# Minibinder edits against a secreted Streptosporangiaceae protein

The target is a secreted protein from Streptosporangiaceae, or possibly one domain of it.

Target sequence: MRKRTVIGAGLFALVLAGGSAGTANAAAAPVHHWGPVQSTAGHGGYAKADVWLSDFDSERFTVSGTLYDRDRHSGHCGYVRARFHYVSGGTGWAQGRYTCSSRGGTFKLSSDGEVDRVDVRVCVLNRKRNTLHNCHTDVIKASTVANWPQ

Starting binder: QYFNFANAASGADQSAGLSEAEQAQVLQELRRLERRADESGSDEDWEAADRFNIRYHNFFFPQ

Predicted structure:
Amino acid sequence: MRKRTVIGAGLFALVLAGGSAGTANAAAAPVHHWGPVQSTAGHGGYAKADVWLSDFDSERFTVSGTLYDRDRHSGHCGYVRARFHYVSGGTGWAQGRYTCSSRGGTFKLSSDGEVDRVDVRVCVLNRKRNTLHNCHTDVIKASTVANWPQ
Amino acid sequence: QYFNFANAASGADQSAGLSEAEQAQVLQELRRLERRADESGSDEDWEAADRFNIRYHNFFFPQ
């Protein structure tokens, strides 16, 4: 009776404690809903990114979400890009993303260091001409996100 | 080998068949346009960088 209790309890507790720590850190990272960043409206419509913010720490700042094409013209798409301003100075430009899907397309744009500000720009893309229209840029300061009410 | 950015076809991704030297030149040109946008703070210069990025999207973000 007592032999079984001692062996099982010790091994069981060690395995559970070790496995949970890494998972808890990933799940504990805060994720904030910034909300819509929208192009200005044109005759055909607009583009919209529904923006989420995560991983804002000493190593990374992530801008993610869903980009929507809300322009009625065939061949127009939604376009999004980010520019990160590093705490250390200088900038990092994420590569642009576009989607021509009316259902939306996901995007994830990350810095490779600590930032104090990110500029998120959304435009309507004419894919036939490779031209951008109706652009709008939101400025997201890291200090705003750090003080974000839950 | 020199890549003429001004003659790239409109509406087409220009990434296919780039040599290593051409890839380096495309990256260098994007960085130049980005620096210009940073220095001027103008929306027009940012848009120029974005149009260049879109033209070479498959090179910058392969599918």
């Amino acid at each position: 009776m007592r032999k079984r209790t001692v062996i099982g309890a010790g091994l069981f507790a060690l395995v559970l404690a070790g496995g949970s720590a890494g998972t808890a850190n990933a799940a504990a990272a805060p994720v904030h809903h910034w909300g819509p960043v929208q192009s200005t409206a044109g005759h055909g419509g607009y583009a919209k990114a529904d923006v989420w913010l995560s991983d804002f720490d000493s190593e990374r700042f992530t801008v993610s979400g869903t980009l929507y094409d809300r322009d009625r013209h065939s061949g127009h798409c939604g376009y999004v890009r980010a520019r990160f301003h590093y705490v250390s100075g200088g900038t990092g430009w994420a590569q642009g993303r576009y989607t021509c899907s009316s259902r939306g397309g996901t995007f994830k744009l990350s810095s490779d260091g600590e930032v104090d500000r990110v500029d998120v720009r959304v435009c309507v893309l004419n894919r036939k001409r490779n031209t951008l229209h109706n652009c709008h840029t939101d400025v997201i300061k890291a200090s705003t996100v750090a003080n974000w009410p839950q | 080998q020199y890549f003429n950015f001004a003659n790239a076809a409109s509406g087409a991704d220009q990434s296919a068949g780039l040599s290593e030297a051409e890839q380096a030149q495309v990256l260098q040109e994007l960085r130049r346009l980005e620096r210009r946008a940073d220095e001027s703070g103008s929306d027009e210069d940012w848009e120029a960088a974005d149009r260049f990025n879109i033209r070479y999207h498959n090179f910058f973000f392969p599918q």

All structures and outcomes here are model predictions, and none has been checked by experiment.

## The two helices

The first mutant is A12G/D38Y. Predicted binding is diminished relative to the starting binder, which remains the template, meaning the best design so far. The edits remove a methyl group from the binder's N-terminal loop and replace an acid in helix 1 with an aromatic ring. Neither binder has a reliable placement on the target, so no contacts can explain the difference.

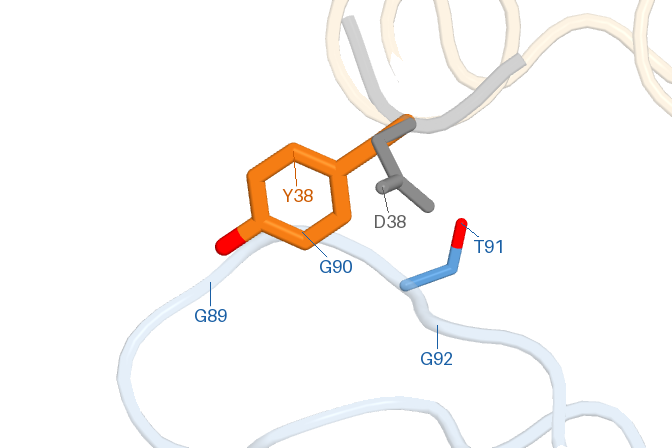
D38Y with target G89, G90, T91 and G92, the old binder laid onto the new pose; in close-ups the old side chain is gray, the new one orange and target residues blue. Only one of the repeated predictions is pictured each time, with dashes for its possible hydrogen bonds; the text counts only contacts that most of the models share.

On this prediction, D38N/D43E would make binding weaker. Helix 1 gives up a negative charge, while helix 2 keeps its acid on a longer side chain. The binder's position stays uncertain, and both edits are dropped.

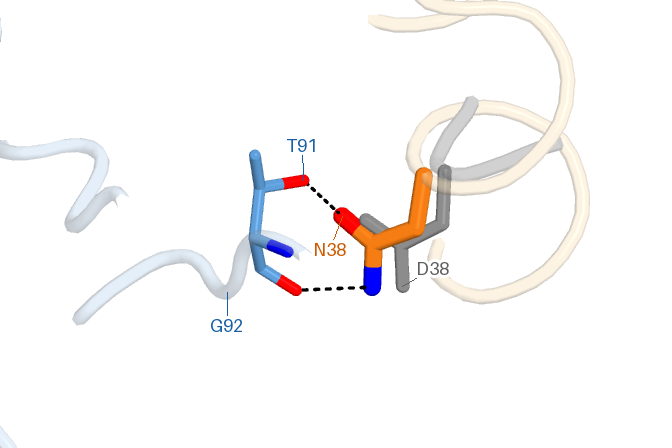
D38N with target T91 and G92, the old binder laid onto the new pose.

With D43E/E47W/A49M, computed binding comes out weaker than for the template. Tryptophan and methionine add hydrophobic bulk to helix 2, and an acid is lost at 47. The added surface does not give the binder a definite place to sit.

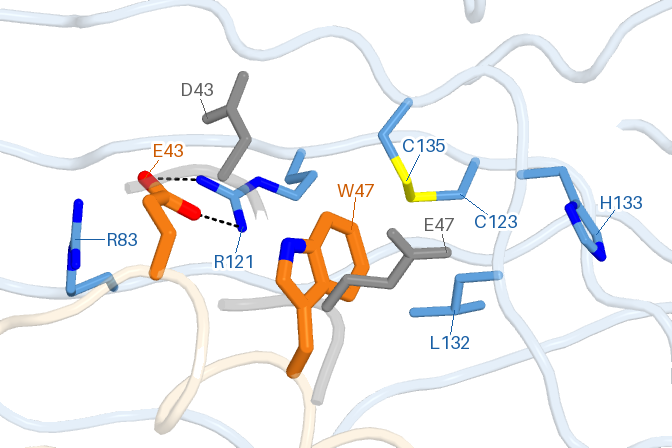
E47W and D43E with target R83, R121, C123, L132, H133 and C135.

If D50T/N53Q is tested, it is expected to come out behind the template. Helix 2 trades an aspartate for a neutral, branched threonine and lengthens an amide by one carbon. The complex is still too uncertain to tell which edit is responsible.

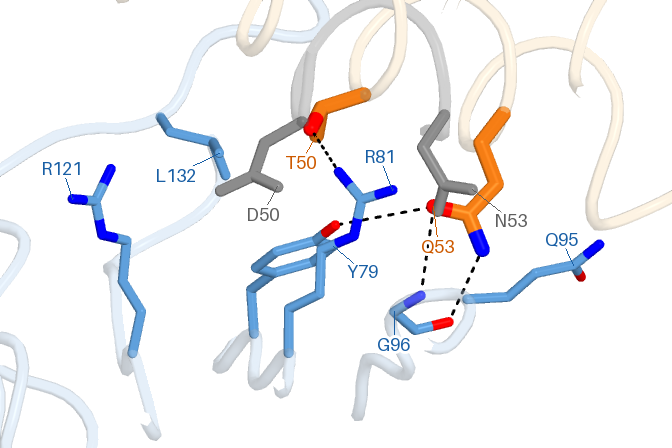
D50T and N53Q with target Y79, R81, Q95, G96, R121 and L132.

Here E34L/E47V/R51Q is examined. Modelled binding is reduced by it. A glutamate in each helix becomes hydrophobic, and an arginine in helix 2 becomes a neutral amide. Removing these charges leaves the binding geometry unresolved.

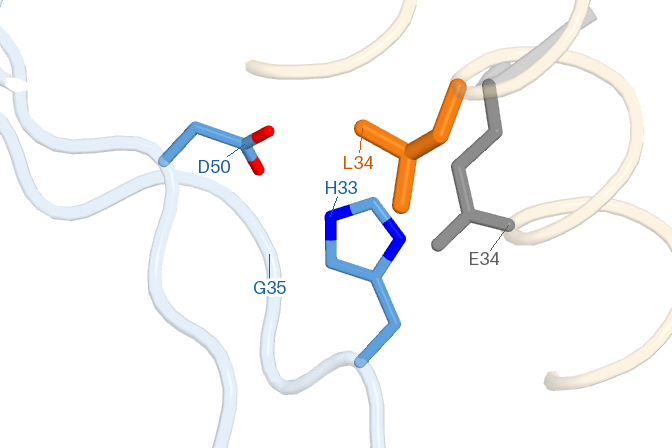
E34L with target H33, G35 and D50, the old binder laid onto the new pose.

The prediction for E34W/D38L/D43Y is weaker binding. Acids in both helices give way to large, mostly nonpolar side chains. Again there is no dependable interface to inspect, and the starting binder stays as the template.

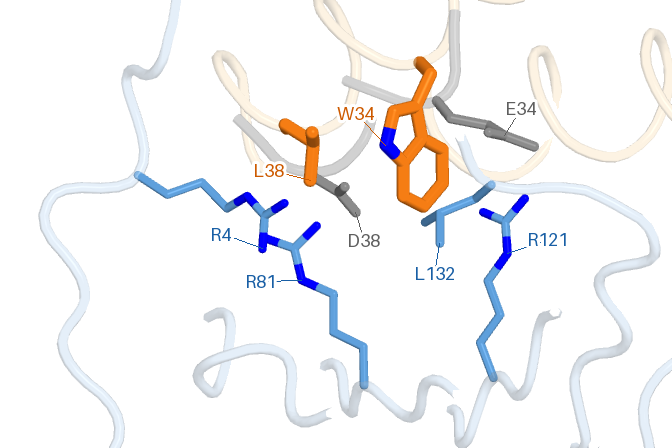
D38L and E34W with target R4, R81, R121 and L132, the old binder laid onto the new pose.

## The loops and helix 2

With G11L/F60T, predicted binding falls below the template's. The N-terminal loop exchanges a flexible glycine for leucine, and the C-terminal loop loses an aromatic ring. With neither binder firmly placed, the cause is unknown.

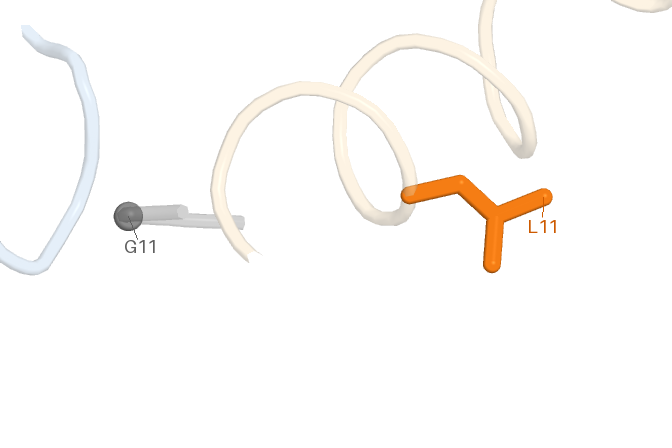
G11L, the old binder laid onto the new pose, with no target residue close enough to be drawn.

If W46E/H57Y is tested, it should come out far ahead of the template, according to the model. The binder now has a well-defined position on the target's strands, where W46 and H57 had no reliable partners. Binder E46, in helix 2, forms salt bridges with target R81, R83 and R121 and lies against R83 and W93. Binder Y57, in the C-terminal loop, rests against target Y98.

A cluster of arginines is a natural site for a carboxylate, and tryptophan cannot offset their charge. The tyrosine adds an aromatic contact elsewhere on the same face. Both may help, but since they arrive together neither can take the credit. This mutant becomes the template.

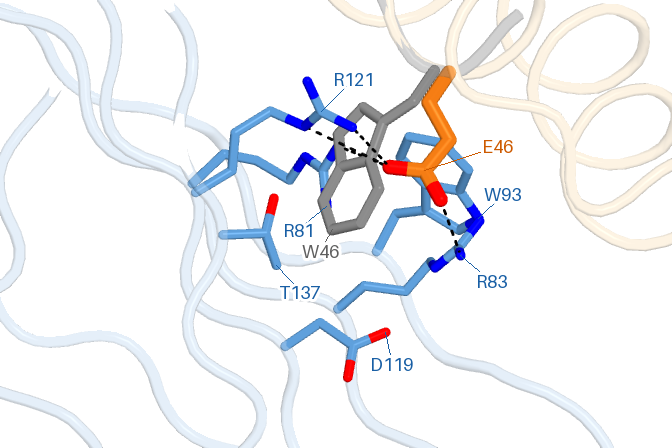
W46E with target R81, R83, W93, D119, R121 and T137.

Next, S19T/N53Q is examined. Predicted binding is greatly diminished, and the binder loses its defined position. In the template, loop residue S19 has no lasting contact with the target, whereas N53 in helix 2 hydrogen-bonds to target Q95. A longer amide might fit poorly in these surroundings, but an indirect effect of T19 cannot be excluded.

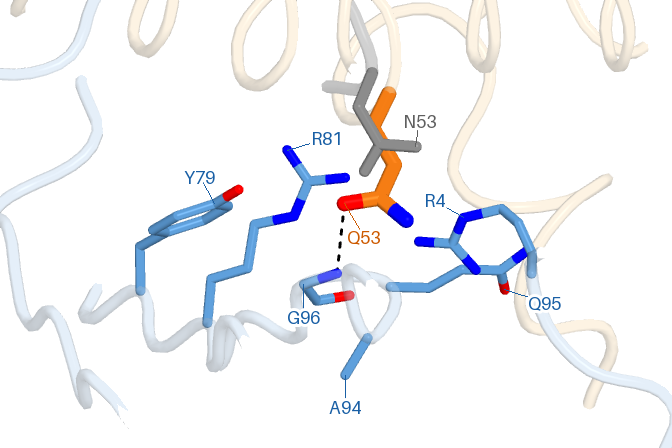
N53Q with target R4, Y79, R81, A94, Q95 and G96.

On this prediction, A8L/D50T would make binding much weaker, again without a trustworthy placement. Binder A8 only grazes target K128 and N130. Binder D50 does much more: it hydrogen-bonds to target Y79, sits against Y79 and L132, and pairs with the charge of R81. Threonine's short, branched side chain may be unable to serve both Y79 and R81, although the larger L8 could also interfere.

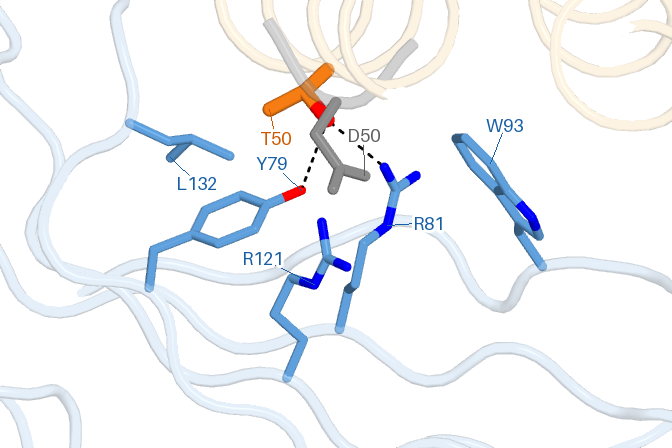
D50T with target Y79, R81, W93, R121 and L132.

With D50N/I54V, computed binding comes out far weaker than for the template. Asparagine keeps the shape of D50 but lacks the charge for its salt bridge to target R81. One turn along the helix, valine shortens I54, which nestles among target Y79, L125, N130 and L132. The mutant has no settled position, and trimming neighboring contacts at once may be more than this template tolerates.

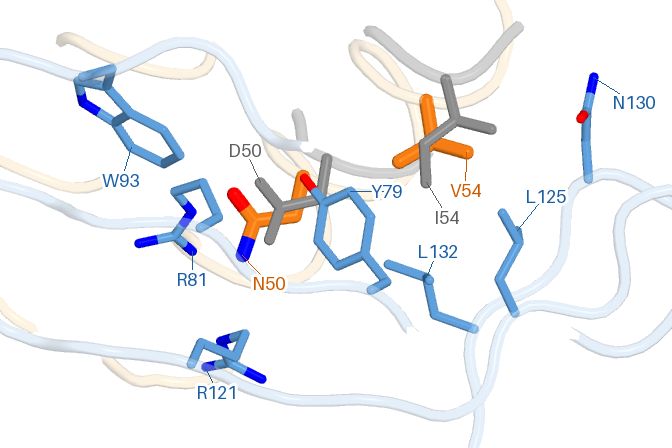
D50N and I54V with target Y79, R81, W93, R121, L125, N130 and L132, the mutant laid onto the earlier design's pose.

If E46M/A49F is tested, it is expected to fall far behind the template. Methionine cannot make the salt bridges that E46 forms with target R81, R83 and R121. Phenylalanine needs much more room than A49, which already touches target W93. Lost charge pairing, crowding or both could explain why the binder's placement becomes uncertain.

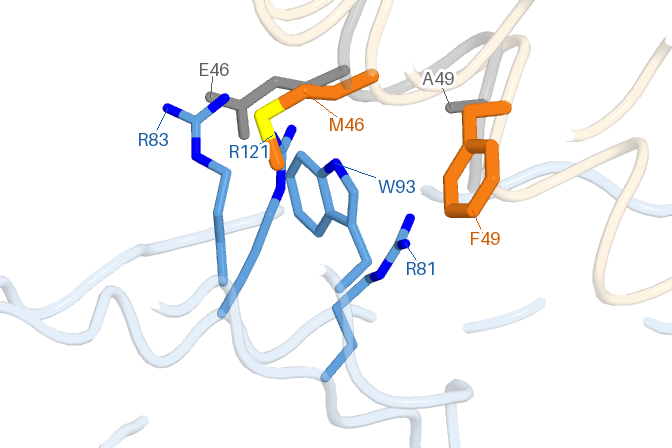
E46M and A49F with target R81, R83, W93 and R121.

Here A12Q/D50F is examined. Modelled binding is sharply reduced, and no clear docking geometry survives. Binder A12 lies against target R127, where glutamine may be too large. At 50, a bulky ring with no hydrogen-bonding group replaces the partner of target Y79 and R81. That looks like a poor match for a partly polar site, though the edits cannot be separated. W46E/H57Y remains the template.

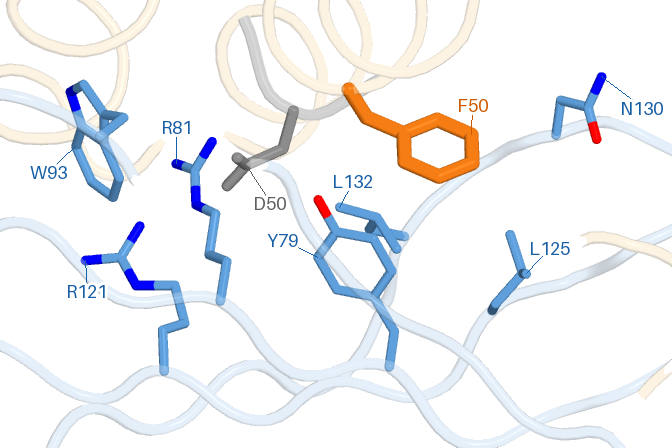
D50F with target Y79, R81, W93, R121, L125, N130 and L132.

## Helix 2 and the C-terminal loop

The prediction for E47D/I54V/F61N is stronger binding. Binder D47 keeps the salt bridge that E47 made with target R121. V54 still touches target Y79, L125 and N130 but no longer reaches L132. In the loop, F61 leaned against target Q95 and R97, and N61 instead hydrogen-bonds to R97.

Other contacts shift too. Binder D50 gains a salt bridge to R121, and N53 hydrogen-bonds to Y79 and the backbone of G96. Meanwhile, binder D38 loses touch with W93, D43 loses its salt bridge to R121, and E46 no longer lies against R83. The smaller side chains may let helix 2 settle a little differently. Valine at 54, part of an earlier losing pair, is tolerated in this company, and all three edits join the template.

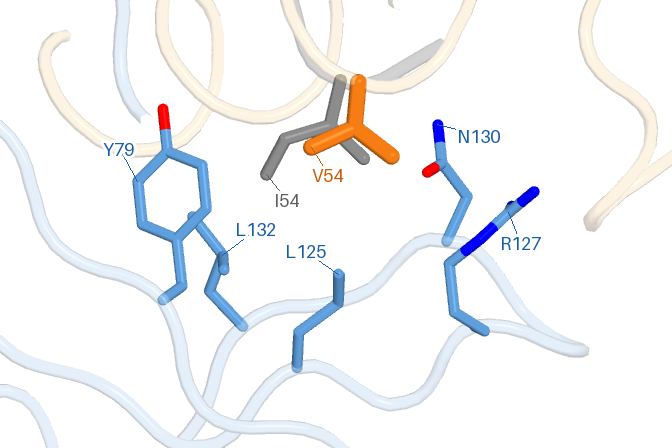
I54V with target Y79, L125, R127, N130 and L132.

With A9S/N53Q, predicted binding comes out weaker than for the template. Binder position 9 has no persistent target contact as either alanine or serine. Q53 lies against target Q95 and G96 but lacks the hydrogen bonds that N53 made to Y79 and the G96 backbone. Binder D38 regains contact with W93. The lost hydrogen bonds are a plausible cause of the decline, and neither edit is kept.

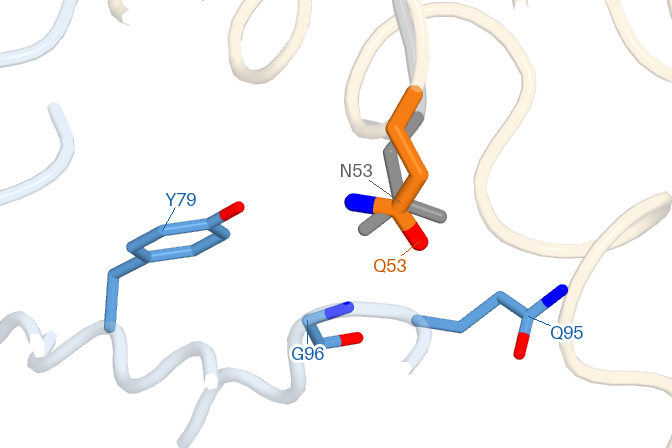
N53Q with target Y79, Q95 and G96.

If D50N/N53Q is tested, the model puts it ahead of the template. Binder N50 stays against target Y79 and hydrogen-bonds to R81. It gives up the salt bridges of D50 to R81 and R121, the hydrogen bond to Y79 and the contact with L132. This time Q53 retains the hydrogen bonds to Y79 and the G96 backbone, adds one to Q95, and rests against G96.

Elsewhere, binder D13 gains a salt bridge to target R127, E34 gains one to R81, and D38 meets W93 again. Binder E46 loses its bridges to R81 and R121, and A49 loses contact with W93.

Each edit has appeared before only in losing mutants, so their value seems to depend on the surrounding residues. One reading is that N50 leaves the Y79 hydroxyl available to Q53, while E34 supplies the charge beside R81. Both edits are carried into the template.

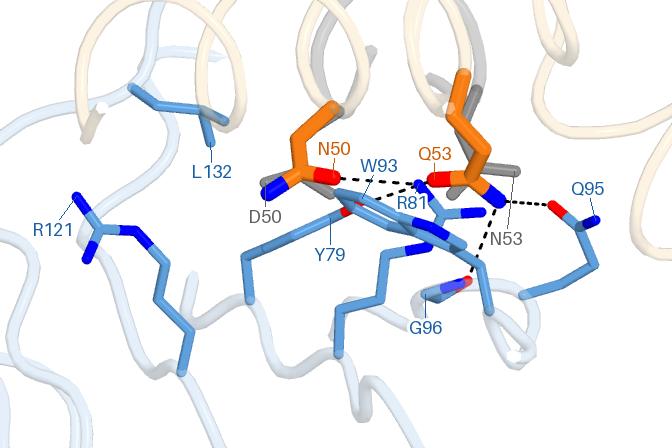
D50N and N53Q with target Y79, R81, W93, Q95, G96, R121 and L132.

## Helix 1 and the adjoining face of helix 2

Here E34F/D38M/D47Y is examined. Predicted binding is greatly diminished, and the binder can no longer be placed reliably. In the template, E34 pairs with target R81 and touches W93. D38 pairs with R83 and both hydrogen-bonds to and lies against T91 and W93, while D47 pairs with R121. The replacements are all larger and uncharged, so the arginine cluster probably loses too many of its partners.

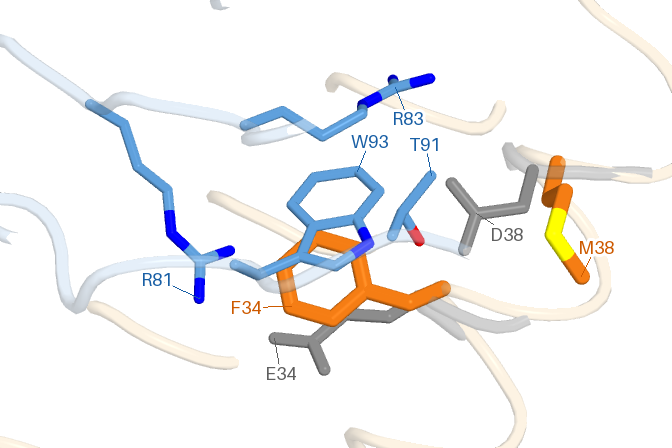
D38M and E34F with target R81, R83, T91 and W93, the mutant laid onto the earlier design's pose.

On this prediction, E34D/A37G would make binding much weaker, with the binder's position again in doubt. Aspartate keeps the charge of E34 but may be too short to reach target R81 and cover W93. Glycine removes the methyl group that A37 sets against W93, and it also tends to destabilize helices. Either edit could be responsible, but retaining the charge is not enough in this pair.

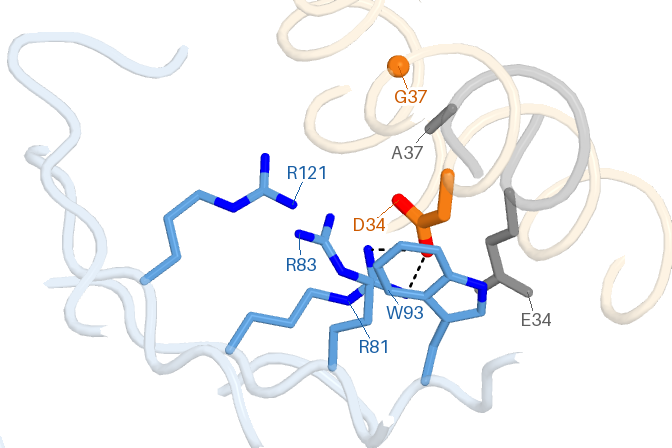
E34D and A37G with target R81, R83, W93 and R121.

## The whole interface

The best design overall carries W46E/E47D/D50N/N53Q/I54V/H57Y/F61N. It is predicted to bind far better than the starting binder, through a confidently modelled interface.

Final binder: QYFNFANAASGADQSAGLSEAEQAQVLQELRRLERRADESGSDEDEDAANRFQVRYYNFFNPQ

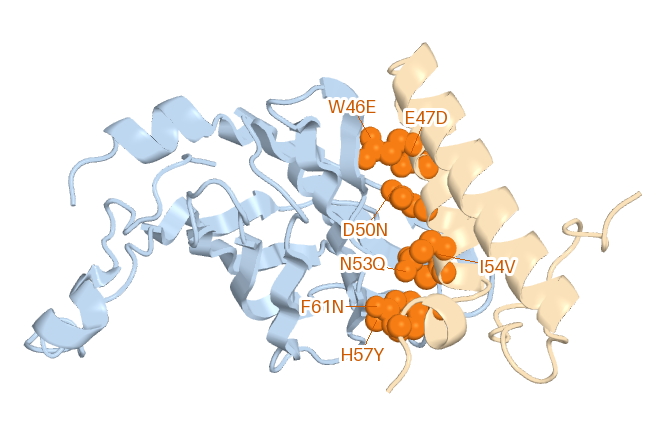
The whole final complex, with the target pale blue, the binder pale orange and the side chains that differ from the start as orange spheres.

The predictions favor acids facing the target's arginines. Binder E34 pairs with R81, D38 and E46 with R83, and D43 and D47 with R121, while D13 reaches R127 from the N-terminal loop. Target W93 is covered by E34, A37, D38 and E46, so this aromatic residue is served by a small alanine and the flanks of acidic side chains.

Around target Y79, the predictions favor compact or hydrogen-bonding residues. Position 50 suits aspartate or, in the final setting, asparagine together with Q53, which bonds to Y79, Q95 and the G96 backbone. A branched hydrophobic residue at 54 meets Y79 and L125, and binder R51 lies against T131 and L132.

The loops complete the modelled interface. Binder Y57 rests against target R97 and Y98 and hydrogen-bonds to R97 and the Y98 backbone. F60 touches Q95, N61 bonds to the G96 backbone, and G11 makes a backbone-to-backbone hydrogen bond with K128.

The predictions disfavor replacing the interface acids with hydrophobic bulk, placing threonine or phenylalanine at 50, and shrinking 34 and 37 together. Because every mutant combines edits, these preferences are inferences, and positions 50, 53 and 54 are best judged together with their neighbors.